Scientist: The target is Sce7726 family protein; its sequence, possibly one domain of the whole, is MSINKMLDKDVRLAVKNKVLKDHINDPSTLVIDELGLDYGRNRIDIAVVNGELHGYELKSDSDTLKRLPSQAICYSAVMDKVTLVVGEKHAKEAIEMVPNWWGIKVAVKGKKGGIHLGTFRRNKKNTEINPMEVLKLIWKEEALELLSNYEEVDWKIKKLQKSYLSINNR
The starting design, an 85-residue minibinder, is DKKLKKRIMLLKLAIKQQPKIKDKEELIEFLSQAMIMTSKIAKKSPENKENLEELKSELKELKDALENGEEVSFDEAFEIVDKIN

Co-folded model of the target and the binder:
């Protein structure tokens, strides 16, 4: 087993502890894990909301980059800033797959097992954000919540009805 | 509670980003959708209800003015947005 293989959870913890520590402790900032986009078909790993929407996409050494081009289109429609945090093995390829305004941090596992985050490229401001798409995030999430609650309740009612009929027929 | 805070912060962000919308018809549609969402959030947020109703009213005035071919300013909408927590 390679000593250099990073797990997804190791990268996420390093980002939260080393990049987002002040944001997590700031009462005017909301840090959201797994913010759903496009009716849940895409989820950005971490979203930070405070006066802008800053997304963090995490690609550990064990990830594939197959979905990154479509993720880049999806996130770029709504995020003021996006930072790609990518494992050393994927860095060269991933850098070419995302817009130039995305920030890039490279994650490297150190000798003591800790994750070091080096900044390859700083963020620039997204000049092509669409405010309607930001509004749609509210809509899409609310619609998913309503749909999920309806299906759960209906299933529970049908299960109770089957149990009642089974008991009474005995 | 965290889901409501998230929706409020996203609504505020979207409204503050309105200057990026250049097309008049697109801006009118944005205002229509923002009014609907503001109303839904107001029903769930007693703390912000008065300010969200004021915001909805201001968004309606802006939309009506645009439909009548008038020039508009979002300064008042931004002031109301800043009062929402």
């Amino acid at each position: 087993m390679s000593i250099n293989k990073m797990l997804d959870k190791d990268v996420r913890l390093a980002v939260k502890n080393k990049v987002l520590k002040d944001h997590i402790n700031d009462p005017s900032t909301l840090v959201i894990d797994e913010l759903g986009l496009d009716y849940g078909r895409n989820r950005i790993d971490i979203a930070v909301v405070n006066g802008e929407l800053h997304g963090y996409e995490l690609k550990s050494d064990s990830d594939t980059l197959k979905r990154l081009p479509s993720q880049a289109i999806c996130y770029s429609a709504v995020m003021d800033k996006v930072t790609l945090v990518v494992g050393e093995k994927h860095a060269k390829e991933a850098i070419e797959m995302v817009p130039n305004w995305w920030g890039i941090k490279v994650a490297v596992k150190g000798k003591k097992g800790g994750i070091h985050l080096g900044t390859f490229r700083r963020n620039k401001k997204n000049t092509e954000i669409n405010p309607m798409e930001v509004l749609k995030l509210i809509w899409k999430e609310e619609a998913l919540e309503l749909l999920s609650n309806y299906e759960e309740v209906d299933w529970k009612i049908k299960k109770l009805q089957k149990s009642y009929l089974s008991i009474n027929n005995r | 509670d965290k889901k409501l805070k998230k929706r409020i912060m996203l609504l505020k962000l979207a409204i503050k980003q309105q200057p990026k919308i250049k097309d008049k018809e697109e801006l009118i549609e944005f205002l229509s959708q923002a009014m609907i969402m503001t109303s839904k959030i107001a029903k769930k947020s007693p703390e912000n209800k008065e300010n969200l109703e004021e915001l909805k009213s201001e968004l309606k005035e802006l939309k009506d003015a645009l439909e009548n071919g008038e020039e508009v300013s979002f300064d008042e909408a931004f002031e109301i947005v800043d009062k929402i927590n």
Structures and outcomes alike are computed, not measured, so any effect on binding discussed here is a model's prediction.
The first mutant carries two neighboring changes in the binder's helix 2, glutamate 29 to isoleucine and phenylalanine 30 to isoleucine. How does it fare against the starting design?

Colleague: In the starting design, Glu29 packs against the target's Met132, and Phe30 against Pro131, Met132 and Leu135. The mutant is predicted to fare far worse, and the model finds no reliable placement for it. Losing the broad aromatic ring of Phe30 may matter, but the pair can't be separated. The starting design remains the working design.

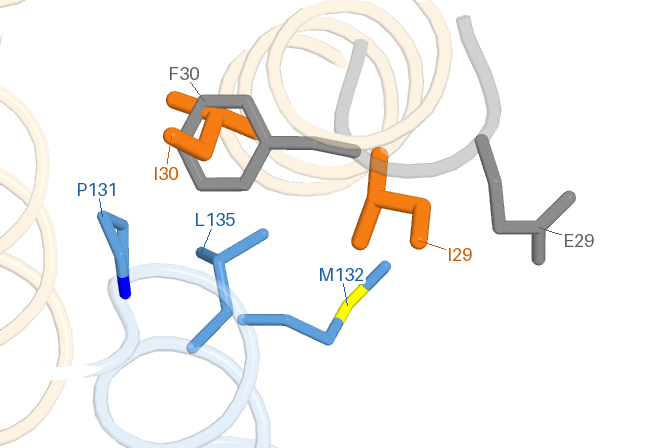
Close-up of glutamate 29 to isoleucine and phenylalanine 30 to isoleucine, laid onto the earlier design's pose, with the old side chains gray, the new ones orange and the target's Pro131, Met132 and Leu135 blue. Only one of the repeated predictions is pictured each time, with dashes for its possible hydrogen bonds; the description keeps to bonds found in a majority of the models.

Scientist: Next, leucine 10 to alanine in helix 1, with glutamate 26 to serine in helix 2. What's the verdict?

Colleague: Leu10 packs on the target's Leu137 and Ile138; Glu26 has no steady contact. The predicted verdict is unfavorable, with much weaker binding and no dependable pose. Alanine is much smaller than leucine, so it probably fills less of the greasy surface there. The working design is unchanged.

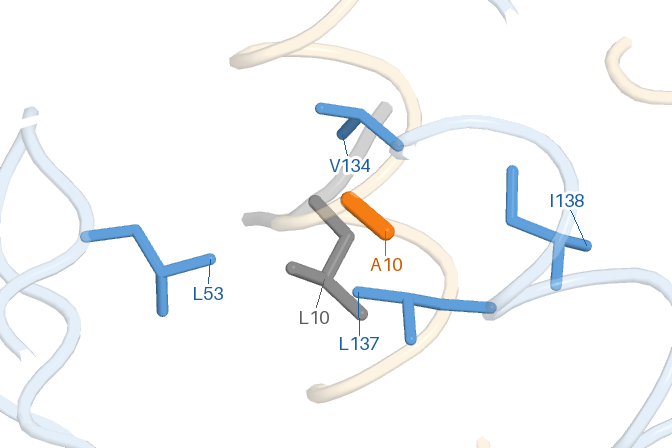
Close-up of leucine 10 to alanine, with the target's Leu53, Val134, Leu137 and Ile138.

Scientist: Does leucine 10 to proline, together with lysine 20 to methionine, enhance binding? Both are in helix 1.

Colleague: Leu10 has the contacts just described. Lys20 forms a salt bridge with the target's Asp80 and packs on Ile129 and Pro131. No, the mutant is predicted to reduce binding severely, and its placement can't be trusted. Proline tends to disrupt a helix, a likely problem here, though losing the lysine's charge could contribute. The working design stays.

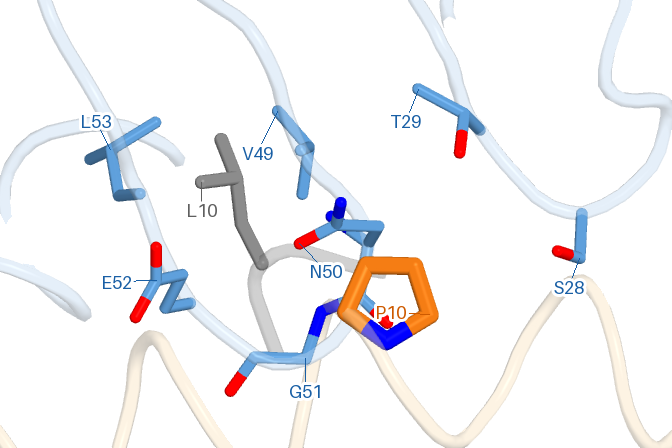
Close-up of leucine 10 to proline, laid onto the earlier design's pose, with the target's Ser28, Thr29, Val49, Asn50, Gly51, Glu52 and Leu53.

Scientist: Now alanine 14 to histidine in helix 1, plus isoleucine 21 to valine in the loop after it. How does that compare?

Colleague: Ala14 sits against the target's Val134 and Leu135, and Ile21 against Pro131. The mutant is expected to do far worse, again without a credible pose. Histidine is bulkier and more polar than alanine, which may not suit a nonpolar spot. Neither change is kept.

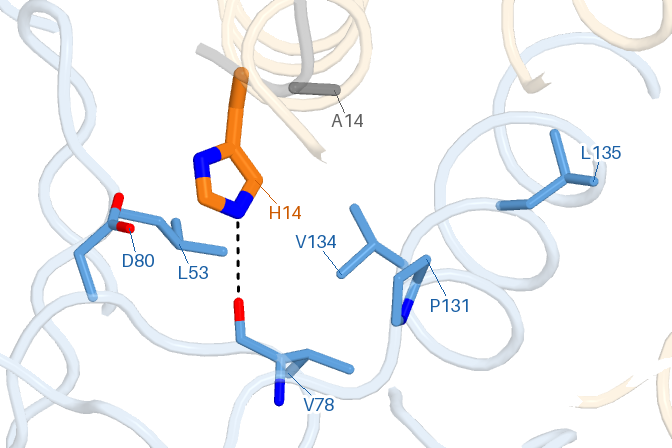
Close-up of alanine 14 to histidine, with the target's Leu53, Val78, Asp80, Pro131, Val134 and Leu135.

Scientist: What's the verdict on lysine 2 to isoleucine in helix 1 with glutamate 29 to leucine in helix 2?

Colleague: Lys2 only grazes the target's Leu30, while Glu29 packs on Met132. The prediction is indifferent: no real change in binding. Ile2 has no steady contact, and Leu29 still packs on Met132. That suggests the glutamate's charge isn't essential. With no gain, the working design keeps its lysine and glutamate.

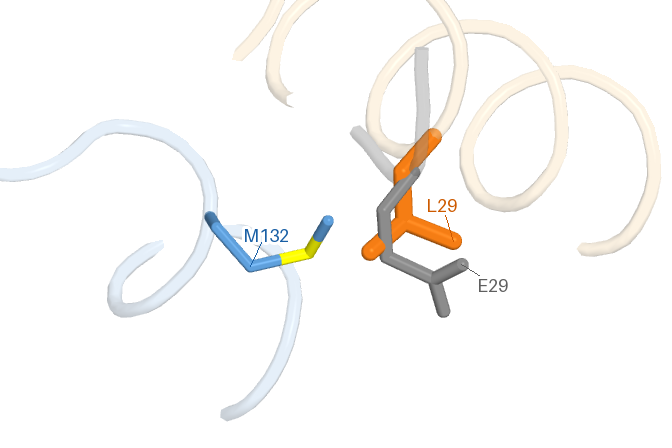
Close-up of glutamate 29 to leucine, with the target's Met132.

Scientist: Does changing methionine 9 to phenylalanine and leucine 11 to threonine, both in helix 1, enhance binding?

Colleague: Met9 packs on the target's Leu30 and Val49; Leu11 lightly touches Leu135 and Ile138. No, binding is predicted to drop sharply, with no settled pose. A rigid ring may suit Met9's place poorly, and threonine is smaller and more polar than leucine; which matters more is unknown. Both changes are dropped.

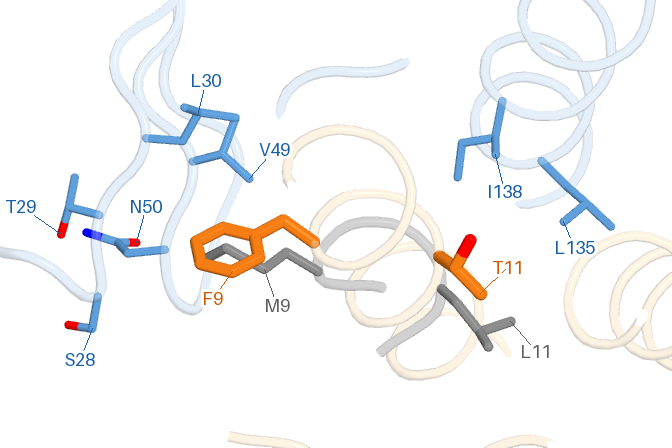
Close-up of methionine 9 to phenylalanine and leucine 11 to threonine, with the target's Ser28, Thr29, Leu30, Val49, Asn50, Leu135 and Ile138.

Scientist: Then lysine 5 to glutamate and leucine 13 to glutamate, again in helix 1. How does this mutant fare?

Colleague: The side chain of Lys5 hydrogen-bonds to the backbone of the target's Pro27, and Leu13 packs on Glu52 and Leu53. The mutant is modelled as far worse, with its position unresolved. Glu13 would bring negative charge near the target's Glu52, a plausible source of repulsion, but the Lys5 change may share the blame. The working design stands.

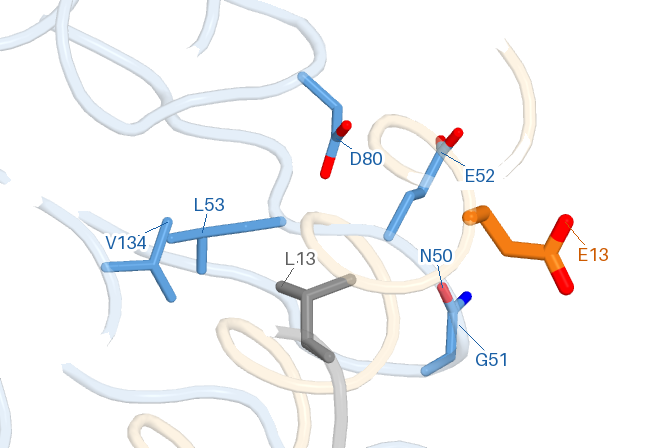
Close-up of leucine 13 to glutamate, laid onto the earlier design's pose, with the target's Asn50, Gly51, Glu52, Leu53, Asp80 and Val134.

Scientist: What's the verdict on lysine 5 to asparagine with alanine 14 to glutamate?

Colleague: Lys5 makes that bond to Pro27, and Ala14 lies against Val134 and Leu135. Unfavorable: much weaker binding is predicted, and no pose holds up. A charged glutamate is probably a poor match for those two nonpolar residues, though asparagine's shorter reach could also hurt. Neither change is carried forward.

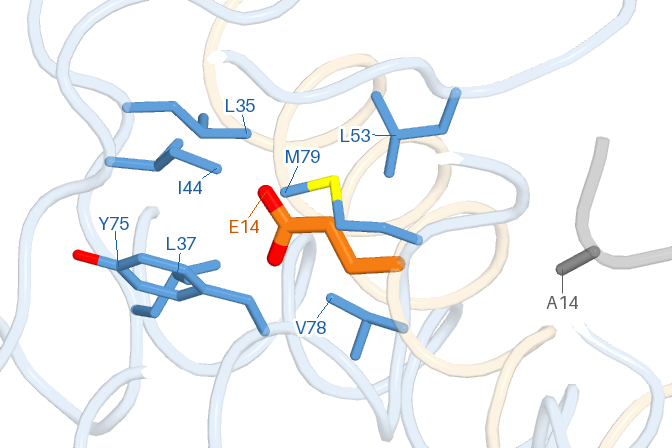
Close-up of alanine 14 to glutamate, laid onto the earlier design's pose, with the target's Leu35, Leu37, Ile44, Leu53, Tyr75, Val78 and Met79.

Scientist: Does leucine 13 to glutamate with glutamate 29 to tyrosine do any better for binding?

Colleague: Leu13 packs on the target's Glu52 and Leu53, and Glu29 on Met132. No, the mutant is predicted to bind far less well, and the model can't place it with confidence. The charge of Glu13 beside Glu52 is again a reasonable suspect, with tyrosine's part unresolved. The working design is still the starting one.

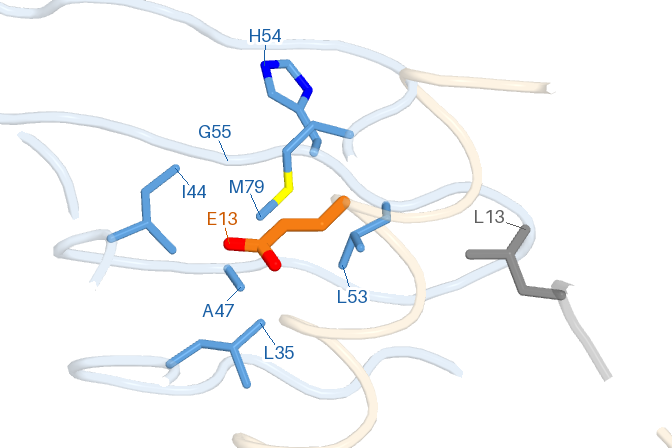
Close-up of leucine 13 to glutamate, laid onto the earlier design's pose, with the target's Leu35, Ile44, Ala47, Leu53, His54, Gly55 and Met79.

Scientist: A single change now: methionine 37 to leucine in helix 2. How does it compare?

Colleague: Met37 packs on the target's Ile138 and Trp139. The mutant is predicted to fare better, so it becomes the working design. Leu37 keeps both contacts and adds Leu135, while Glu26 gains a hydrogen bond to Asn130. Leucine's compact, nonpolar side chain seems to suit this patch.

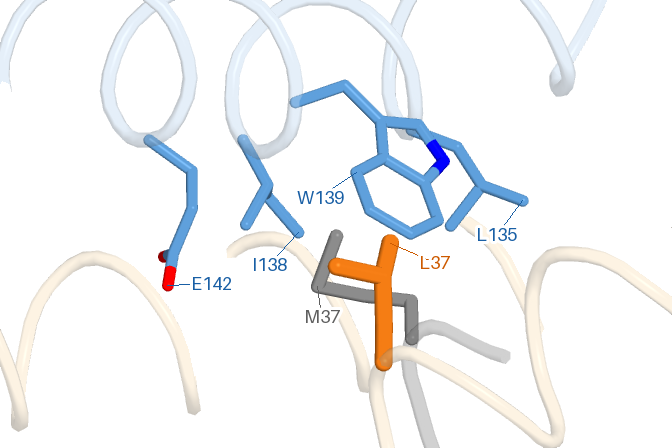
Close-up of methionine 37 to leucine, with the target's Leu135, Ile138, Trp139 and Glu142.

Scientist: On top of Leu37, glutamine 18 to tryptophan in helix 1 and lysine 44 to histidine in helix 2. What's the verdict?

Colleague: Gln18 just brushes the target's Pro131, and Lys44 has a salt bridge with Glu142. Indifferent: no real change in predicted binding. Trp18 still only brushes Pro131, and His44 has no steady contact, but Lys3 now packs on Glu145. That new contact may offset the lost salt bridge. The working design keeps Gln18 and Lys44.

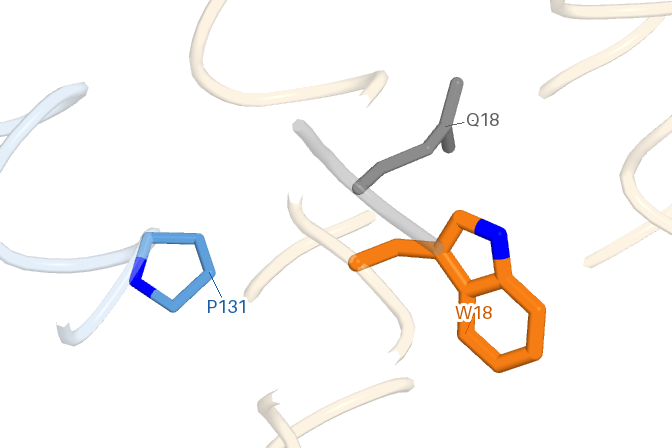
Close-up of glutamine 18 to tryptophan, with the target's Pro131.

Scientist: Does lysine 5 to leucine in helix 1, with glutamate 26 to lysine in helix 2, enhance binding?

Colleague: In the working design Lys5 packs on the target's Leu30, and Glu26 hydrogen-bonds to Asn130. No, binding is predicted to be essentially unaltered. Leu5 touches Leu30 only lightly and Lys26 nothing steadily. Lys20 trades its salt bridge with Asp80 for a hydrogen bond to the backbone of Asn126, while Lys2 gains Leu30 and Gln17 gains Ile129. These gains and losses may roughly cancel. Neither change is kept.

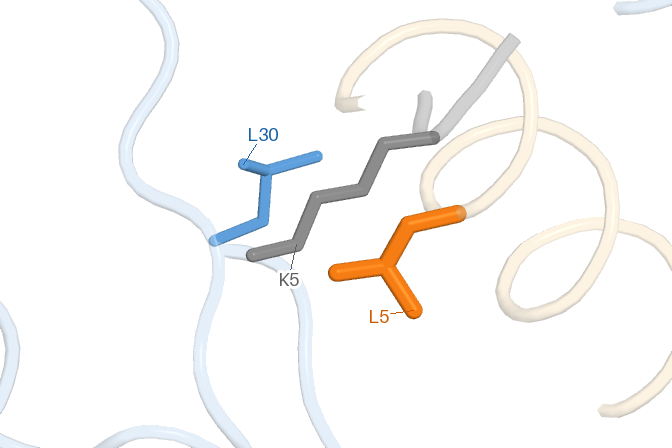
Close-up of lysine 5 to leucine, with the target's Leu30.

Scientist: Two changes in helix 2: glutamate 26 to aspartate and glutamate 29 to proline. How does this mutant fare?

Colleague: Glu26 hydrogen-bonds to the target's Asn130, and Glu29 packs on Met132. It is expected to fare far worse. Asp26 merely grazes Met132, Pro29 holds nothing steadily, and salt bridges from Lys3 to Glu145 and Arg7 to Glu141 vanish. Proline within a helix is a likely culprit, though the pair isn't separated. The working design stays put.

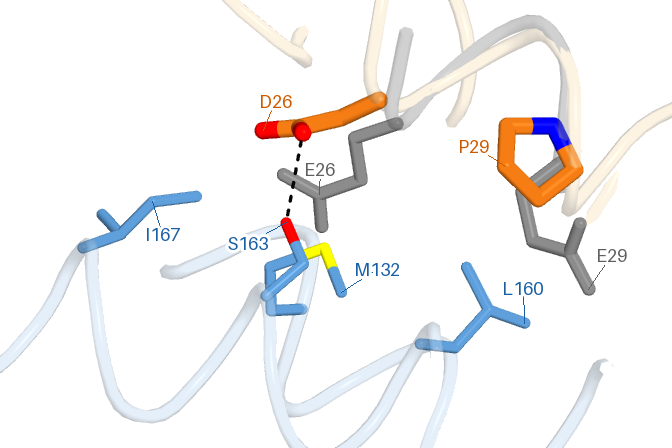
Close-up of glutamate 26 to aspartate and glutamate 29 to proline, the old binder laid onto the new pose, with the target's Met132, Leu160, Ser163 and Ile167.

Scientist: What's the verdict on arginine 7 to lysine with glutamine 18 to methionine, both in helix 1?

Colleague: Arg7 packs on the target's Ile138 and forms salt bridges with Glu141, Glu142 and Glu145; Gln18 barely meets Pro131. Favorable: stronger binding is predicted, and both changes join the working design. Lys7 keeps its positive charge and its salt bridges with Glu142 and Glu145, and Met18 touches no more than before. Since Lys3 also loses its salt bridge with Glu145, the contacts don't explain the gain.

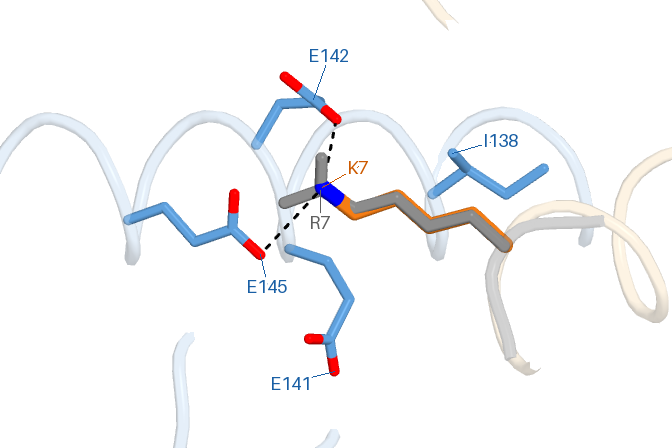
Close-up of arginine 7 to lysine, with the target's Ile138, Glu141, Glu142 and Glu145.

Scientist: Does leucine 10 to phenylalanine in helix 1, with lysine 40 to methionine in helix 2, enhance binding?

Colleague: Leu10 now packs on the target's Val134 and Ile138, and Lys40 on Trp139. Yes, the mutant is predicted to enhance binding, and it becomes the working design. Phe10 reaches Leu35, Val49, Leu137 and Ile138; Met40 meets Trp139 and Glu142. Lys20's salt bridge with Asp80 and Glu26's bond to Asn130 are lost. The larger, aromatic Phe10 probably covers more nonpolar surface, but Met40 may contribute too.

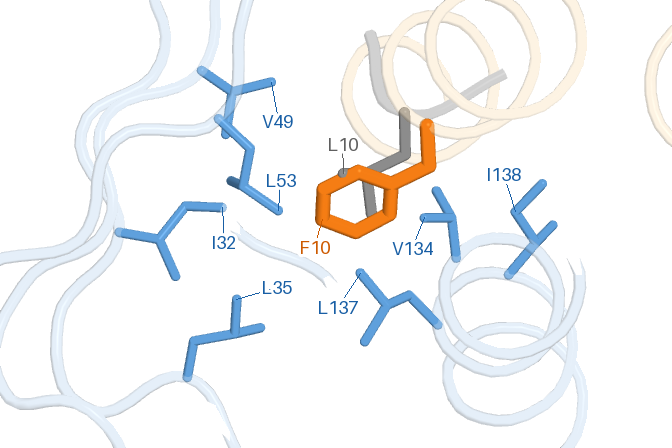
Close-up of leucine 10 to phenylalanine, with the target's Ile32, Leu35, Val49, Leu53, Val134, Leu137 and Ile138.

Scientist: Which design ends up best overall, and what does it carry?

Colleague: That last mutant. It combines Lys7, Phe10, Met18, Leu37 and Met40, and is predicted to bind far better than the starting design. Its sequence is DKKLKKKIMFLKLAIKQMPKIKDKEELIEFLSQAMILTSMIAKKSPENKENLEELKSELKELKDALENGEEVSFDEAFEIVDKIN

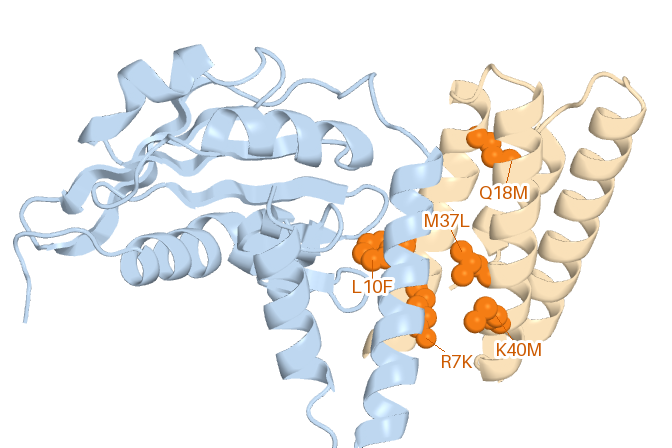
The whole final complex, target pale blue and binder pale orange, with the side chains that differ from the start as orange spheres.

Scientist: So what does this target want from a binder?

Colleague: The predictions favor two helices with a nonpolar core and positive charge at the edge. In helix 1, position 10 favors a large nonpolar side chain: phenylalanine appears in a better mutant, alanine and proline in far worse ones, though always with a partner change. Leu13 faces Leu53 and Glu52, and both mutants with glutamate there do badly. Ala14 lies on Val134 and Leu135, where small and nonpolar looks safest; histidine and glutamate both sit in failed pairs.

In helix 2, leucine at 37 is the clearest lesson, because it was changed alone. Phe30 covers Pro131, Met132 and Leu135 and is best kept, though its only test came with a second change. Position 29 seems to accept leucine, but proline is a risk there.

Around the target's Glu141, Glu142 and Glu145, the predictions favor basic residues such as Lys6, Lys7 and Lys44. Not every charge looks essential, since histidine at 44 came through without a predicted loss, in company with Trp18. Lys5 is similar: leucine was tolerated alongside Lys26, while glutamate and asparagine appeared only in failing pairs. Above all, avoid acidic side chains against the nonpolar core and prolines inside the helices.